A lone aspartate follows two prolines in a loop of our target, a DUF6916 domain-containing protein from Gammaproteobacteria. It is the only acidic residue in a site built from loops and strands.

Target sequence: MELFTYDRVQELVGQQIAVLHPETEQTQLQLTVTQVSRNKGLEHAFDAFSVELKGPPDLHCPQGTYRLSHPAFGTAELLLTPHAADSYHICISRKKAVS

Starting antibody Fv: VH: EVQLVESGGGLVQPGGSLRLSCAASGFTFSDYSMHWVRQAPGKGLEWVASISPDIDYTSYADSVKGRFTISADTSKNTAYLQMNSLRAEDTAVYYCARRPIRIYGGYPAFDYWGQGTLVTVSS VL: DIQMTQSPSSLSASVGDRVTITCRASQSIDYLLAWYQQKPGKAPKLLIYSATSLQSGVPSRFSGSRSGTDFTLTISSLQPEDFATYYCQQAGSFGSPSTFGQGTKVEIK

Every structure and outcome here is a model's prediction, not an experimental finding. Binder residues are marked VH or VL and numbered sequentially along each chain; all others belong to the target. Each mutant is made from the current lead, initially the starting Fv.

## Mutant 1: VL 32 and 94

The binder carrying VL p.Leu32Tyr and VL p.Phe94Arg is predicted to underperform the starting Fv. The changes put a phenol in CDR-L1 and a positive charge in CDR-L3. Neither design docks convincingly, so contacts cannot explain the loss, and both changes are dropped.

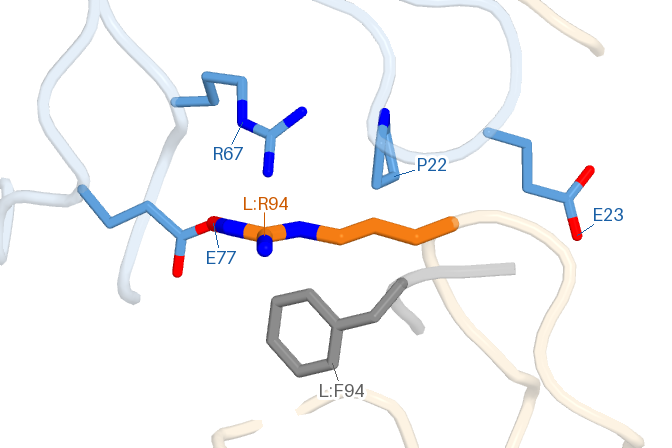
VL p.Phe94Arg (old side chain gray, new orange) with target Pro22, Glu23, Arg67 and Glu77 (blue), the old binder overlaid on the new pose. These views use one predicted model apiece and draw its polar contacts as dashes; the text counts only contacts that most of the models share.

## Mutant 2: VL 93

For VL p.Ser93Gly, the computed result is far tighter binding. A defined complex emerges, with the CDR-L3 backbone at VL Gly93, VL Phe94 and VL Gly95 hydrogen-bonding to Asp58. Glycine, lacking a side chain, probably lets the loop curl around the carboxylate. This becomes the current lead.

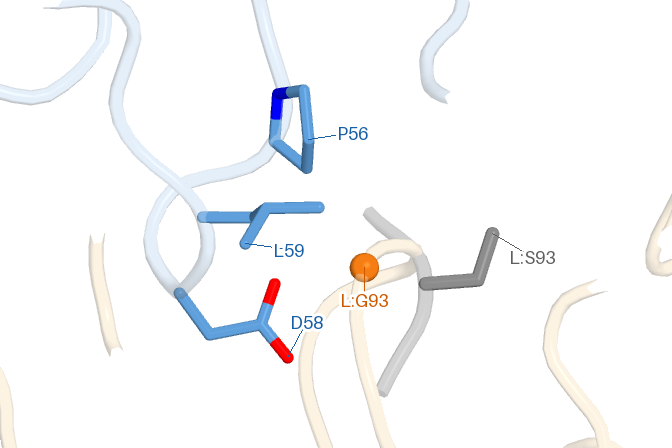
VL p.Ser93Gly with Pro56, Asp58 and Leu59, the old binder overlaid on the new pose.

## Mutant 3: VH 101 and VL 30

With VH p.Ile101Phe and VL p.Asp30Asn, predicted binding shows a gain. In CDR-H3, the phenylalanine keeps a main-chain hydrogen bond with His60 and adds packing against Asp58 and His60. VL 30, now neutral, still rests on Thr27. Meanwhile VH Tyr104 leaves Leu20, Pro22 and Tyr66 for Pro62. Neither change can be credited alone, and both carry forward.

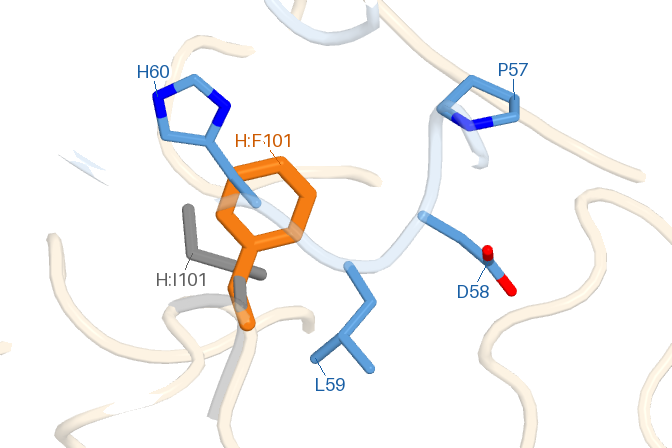
VH p.Ile101Phe with Asp58 and His60.

## Mutant 4: VL 96

VL p.Ser96Tyr is likely a setback. The tyrosine presses against Asp58, which serine only grazes, but VH Tyr57 loses Asp58 and VH Pro108 loses Leu59. The ring seems to gain its contact at its neighbours' expense, so serine stays.

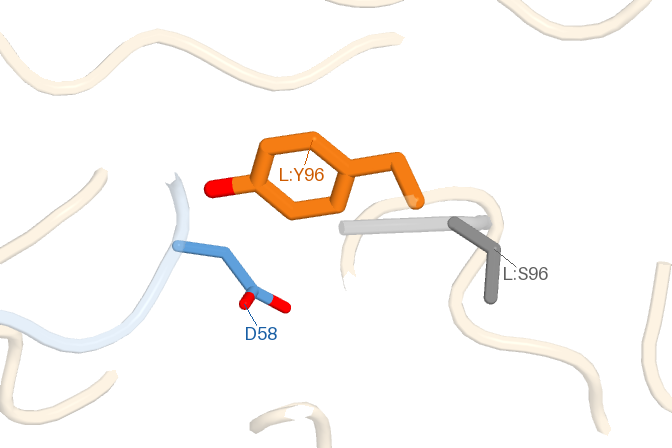
VL p.Ser96Tyr with Asp58.

## Mutant 5: VH 99 and VL 95

Carrying VH p.Arg99Ile and VL p.Gly95His, the binder is predicted to fall far below the current lead. Both original residues engage Asp58, the arginine by a salt bridge and a hydrogen bond, the glycine through its backbone. The mutant cannot be reliably placed and is dropped; lost charge, added bulk or both may be responsible.

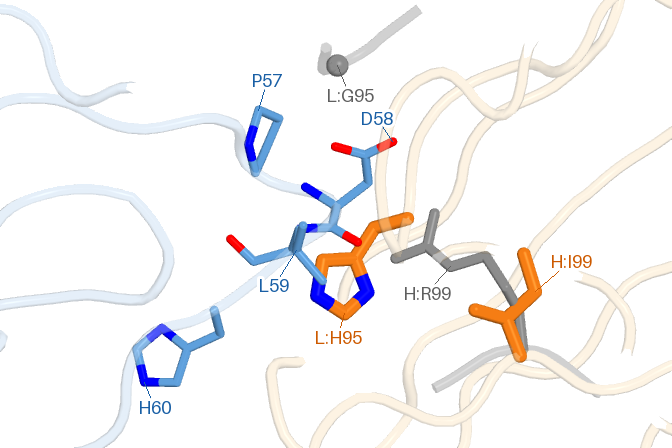
VH p.Arg99Ile and VL p.Gly95His overlaid on the earlier pose, with Asp58 and Leu59.

## Mutant 6: VL 52 and 94

Weaker binding is computed for VL p.Thr52Ile with VL p.Phe94Trp. VL 52, in CDR-L2, still only brushes Gln26, and VL 94 keeps its backbone bond to Asp58. VH Tyr104 swings back from Pro62 to Leu20, Pro22 and Tyr66. These contacts do not clearly explain the loss, and neither change is kept.

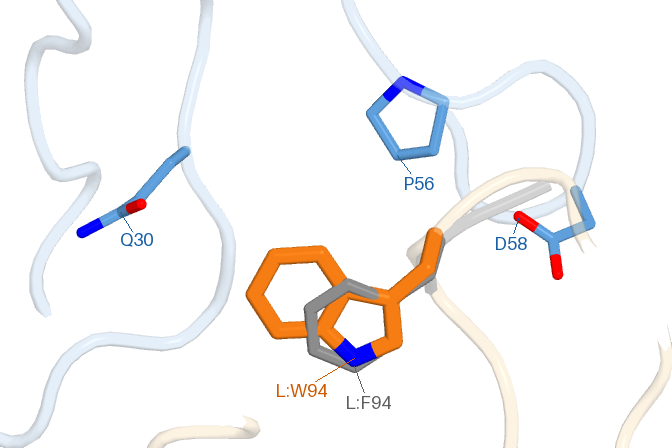
VL p.Phe94Trp with Gln30, Pro56 and Asp58.

## Mutant 7: VH 104 and 107

For VH p.Tyr104Phe with VH p.Tyr107Thr, the binding prediction is a gain over the current lead. VH 104 trades Pro62 for His21, Pro22, Gln28 and Tyr66, while VH 107 releases His21. Plausibly the smaller threonine makes room and the less polar ring settles among the target's rings, though their shares are unknown. Both changes carry forward, even though VH Arg99 loses its bonds to Asp58 and VH Pro108 leaves Leu59.

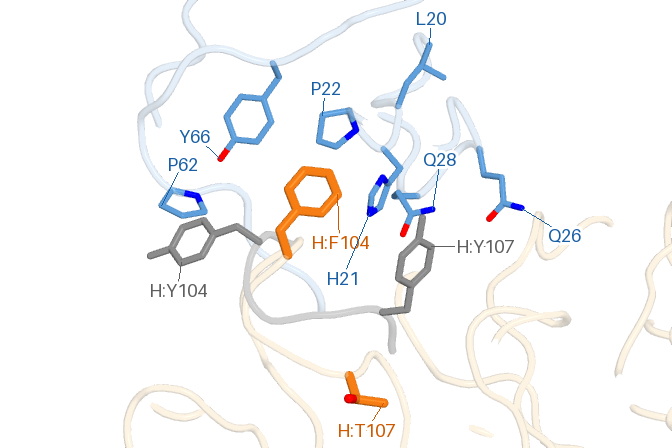
VH p.Tyr104Phe and VH p.Tyr107Thr with His21, Pro22, Gln28, Pro62 and Tyr66.

## Mutant 8: VH 103

VH p.Ile103Tyr is likely a severe setback. Isoleucine nestles among Val19, Gln28, Leu29, Cys61 and Tyr66 while its backbone pairs with that of His60. With tyrosine, no convincing complex forms, suggesting that this largely nonpolar pocket cannot hold a phenol. Isoleucine stays.

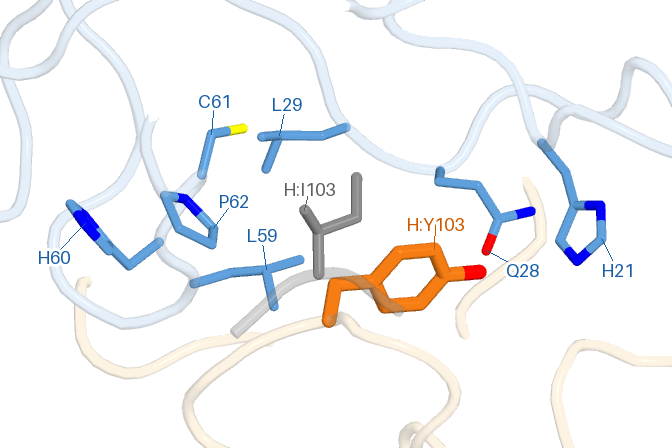
VH p.Ile103Tyr overlaid on the earlier pose, with Gln28, Leu29, His60 and Cys61.

## Mutant 9: VL 93

The binder with VL p.Gly93Asp is expected to trail the current lead badly. The backbone of VL 93 to 95 lets go of Asp58, perhaps because the new side chain both strains the loop and repels the target's acid. Gains elsewhere, including the restored VH Arg99 salt bridge, do not compensate, and glycine remains.

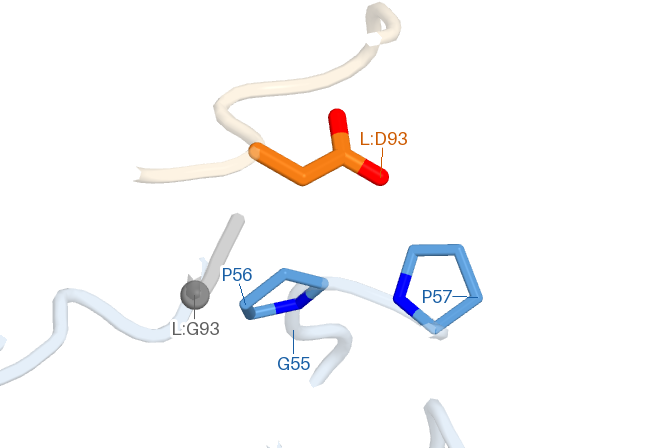
VL p.Gly93Asp with Gly55, Pro56 and Pro57, the old binder overlaid on the new pose.

## Mutant 10: VH 57 and 102

The computation for VH p.Tyr57Ser with VH p.Arg102Gln gives much weaker binding. In CDR-H2, tyrosine covers Pro57 and Asp58, whereas serine reaches only Pro57. VH 102 still lies against Pro62. Asp58 leaves CDR-L3 for VH Ser33 and VH His35, so the ring may help position it, although the glutamine's effect is not separated. Both changes are discarded.

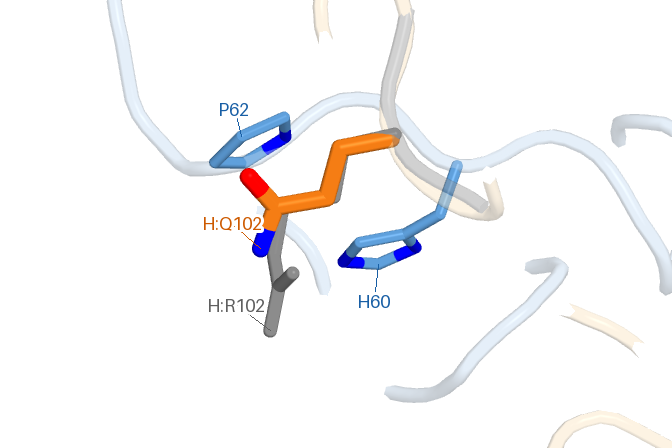
VH p.Arg102Gln with His60 and Pro62.

## Mutant 11: VH 104 and 109

With VH p.Phe104Tyr and VH p.Ala109Ser, modelled binding shows a large loss. The ring retreats from its broad patch to Pro62, and VH Ile103 loses Val19. The hydroxyl may be unwelcome, but VH 109, despite making no lasting target contact, could also reshape the loop. The current lead stands.

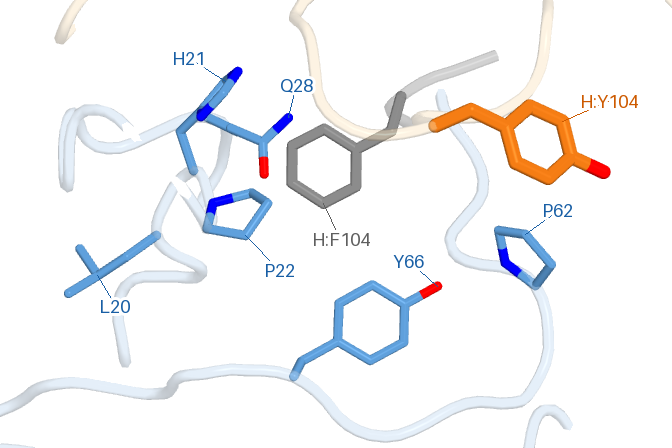
VH p.Phe104Tyr with His21, Pro22, Gln28, Pro62 and Tyr66.

## Mutant 12: VH 103 and VL 52

VH p.Ile103Val with VL p.Thr52Ser is likely a wash. Valine, one carbon smaller, misses Val19 but keeps the remaining pocket contacts and the His60 bond. VL 52 skims Gln26 either way. Neither change is adopted.

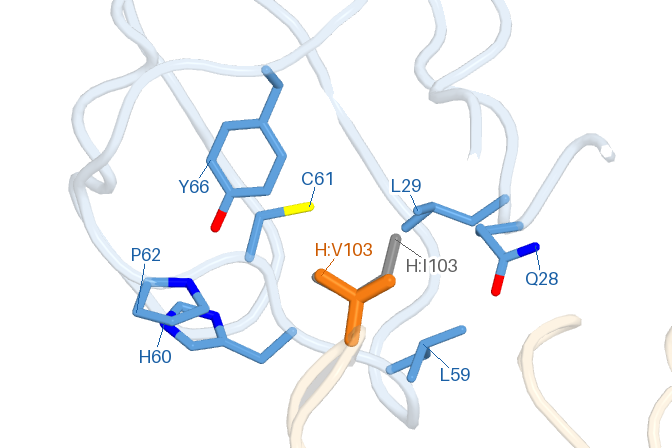
VH p.Ile103Val with Gln28, Leu29, Cys61 and Tyr66.

## Mutant 13: VL 31 and 93

Bearing VL p.Tyr31Glu and VL p.Gly93Tyr, the binder is predicted to underperform the current lead. The CDR-L1 glutamate stays against Gln26 and adds hydrogen bonds to Thr27. However, VL Tyr93 merely grazes Gln30, and the CDR-L3 backbone bonds to Asp58 vanish, suggesting that even an uncharged side chain disrupts the loop. The pair is dropped.

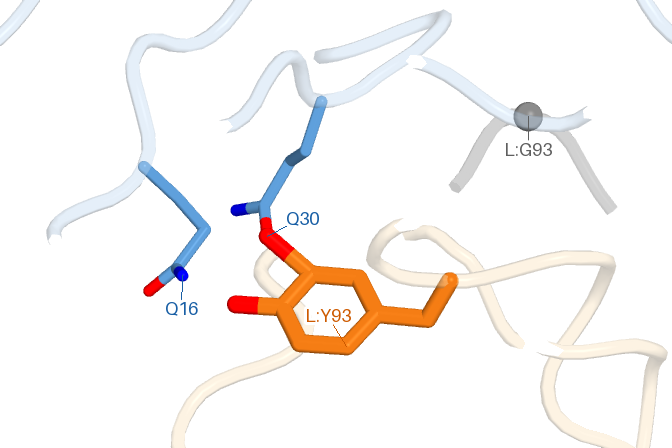
VL p.Gly93Tyr with Gln16 and Gln30, the old binder overlaid on the new pose.

## Mutant 14: VH 103

For VH p.Ile103Val alone, computed binding is essentially unaltered. Again only the Val19 contact goes, so the pocket appears to accept either branched aliphatic side chain. The current lead keeps isoleucine.

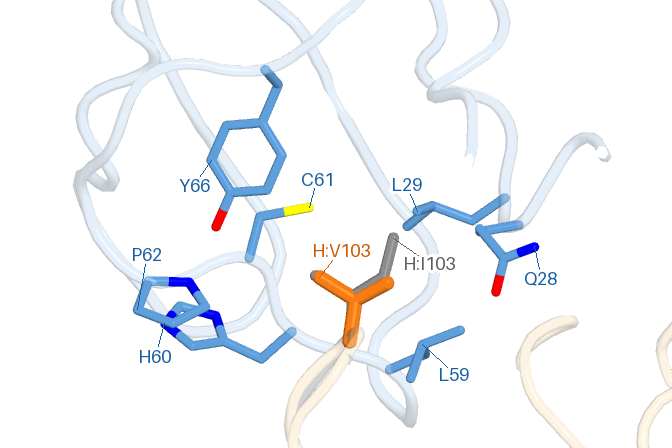
VH p.Ile103Val with Leu29, His60, Cys61 and Tyr66.

## Mutant 15: VL 93

The binding prediction for VL p.Gly93Glu is a heavy loss. Glutamate scarcely reaches Pro56, and CDR-L3 again releases Asp58 while the VH Arg99 salt bridge returns. Serine, aspartate, tyrosine and glutamate all fall short here, pointing to a need for glycine's small size or backbone freedom. Glycine is retained.

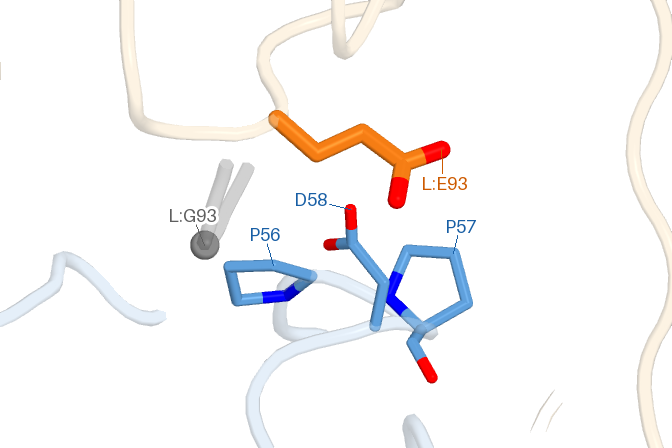
VL p.Gly93Glu with Pro56, Pro57 and Asp58, the old binder overlaid on the new pose.

## Mutant 16: VH 101

VH p.Phe101Ile likely makes little difference. Packing against Asp58 and His60 disappears, but the main-chain bond to His60 survives. The ring thus seems dispensable, hinting that VL Asn30 contributes to the gain in mutant 3, although CDR-H3 has since changed. Phenylalanine stays.

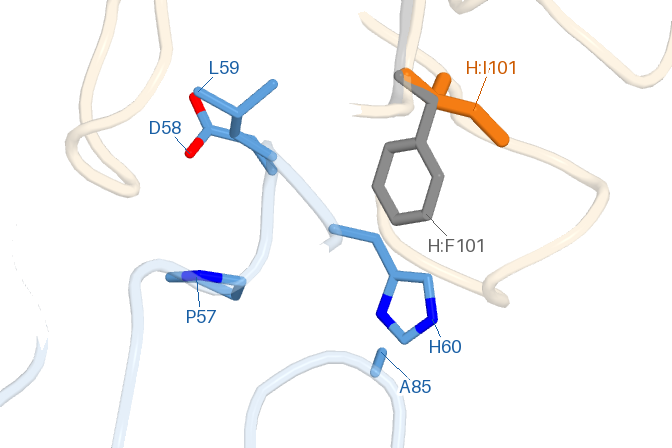
VH p.Phe101Ile with Asp58 and His60.

## The design and its target

The best design overall is mutant 7, predicted to bind far better than the start. It carries VH p.Ile101Phe, VH p.Tyr104Phe, VH p.Tyr107Thr, VL p.Asp30Asn and VL p.Ser93Gly.

Final sequence: VH: EVQLVESGGGLVQPGGSLRLSCAASGFTFSDYSMHWVRQAPGKGLEWVASISPDIDYTSYADSVKGRFTISADTSKNTAYLQMNSLRAEDTAVYYCARRPFRIFGGTPAFDYWGQGTLVTVSS VL: DIQMTQSPSSLSASVGDRVTITCRASQSINYLLAWYQQKPGKAPKLLIYSATSLQSGVPSRFSGSRSGTDFTLTISSLQPEDFATYYCQQAGGFGSPSTFGQGTKVEIK

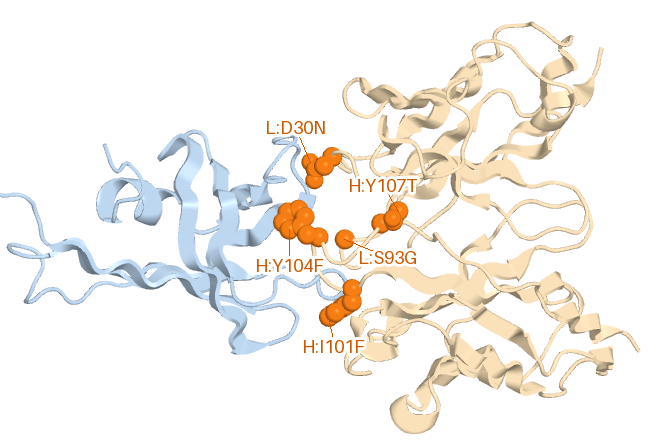
The final complex, target pale blue and binder pale orange, with side chains that differ from the start as orange spheres.

The predictions favor a binder that cradles Asp58 with the backbone of VL 93 to 95, with glycine at VL 93. A salt bridge from VH Arg99 appears to be no substitute. They also favor CDR-H3 backbone pairing with His60 through VH 101, where phenylalanine or isoleucine serves, and VH 103, where isoleucine or valine fits the pocket.

Paired changes give less certain support to phenylalanine at VH 104 with threonine at VH 107, tyrosine at VH 57, arginine at VH 102 and glycine at VL 95. VL Asn30 and VL Tyr31 complete the interface at Thr27 and Gln26. The predictions argue against a side chain at VL 93, especially an acidic one, and against a bulky tyrosine at VH 103 or VL 96.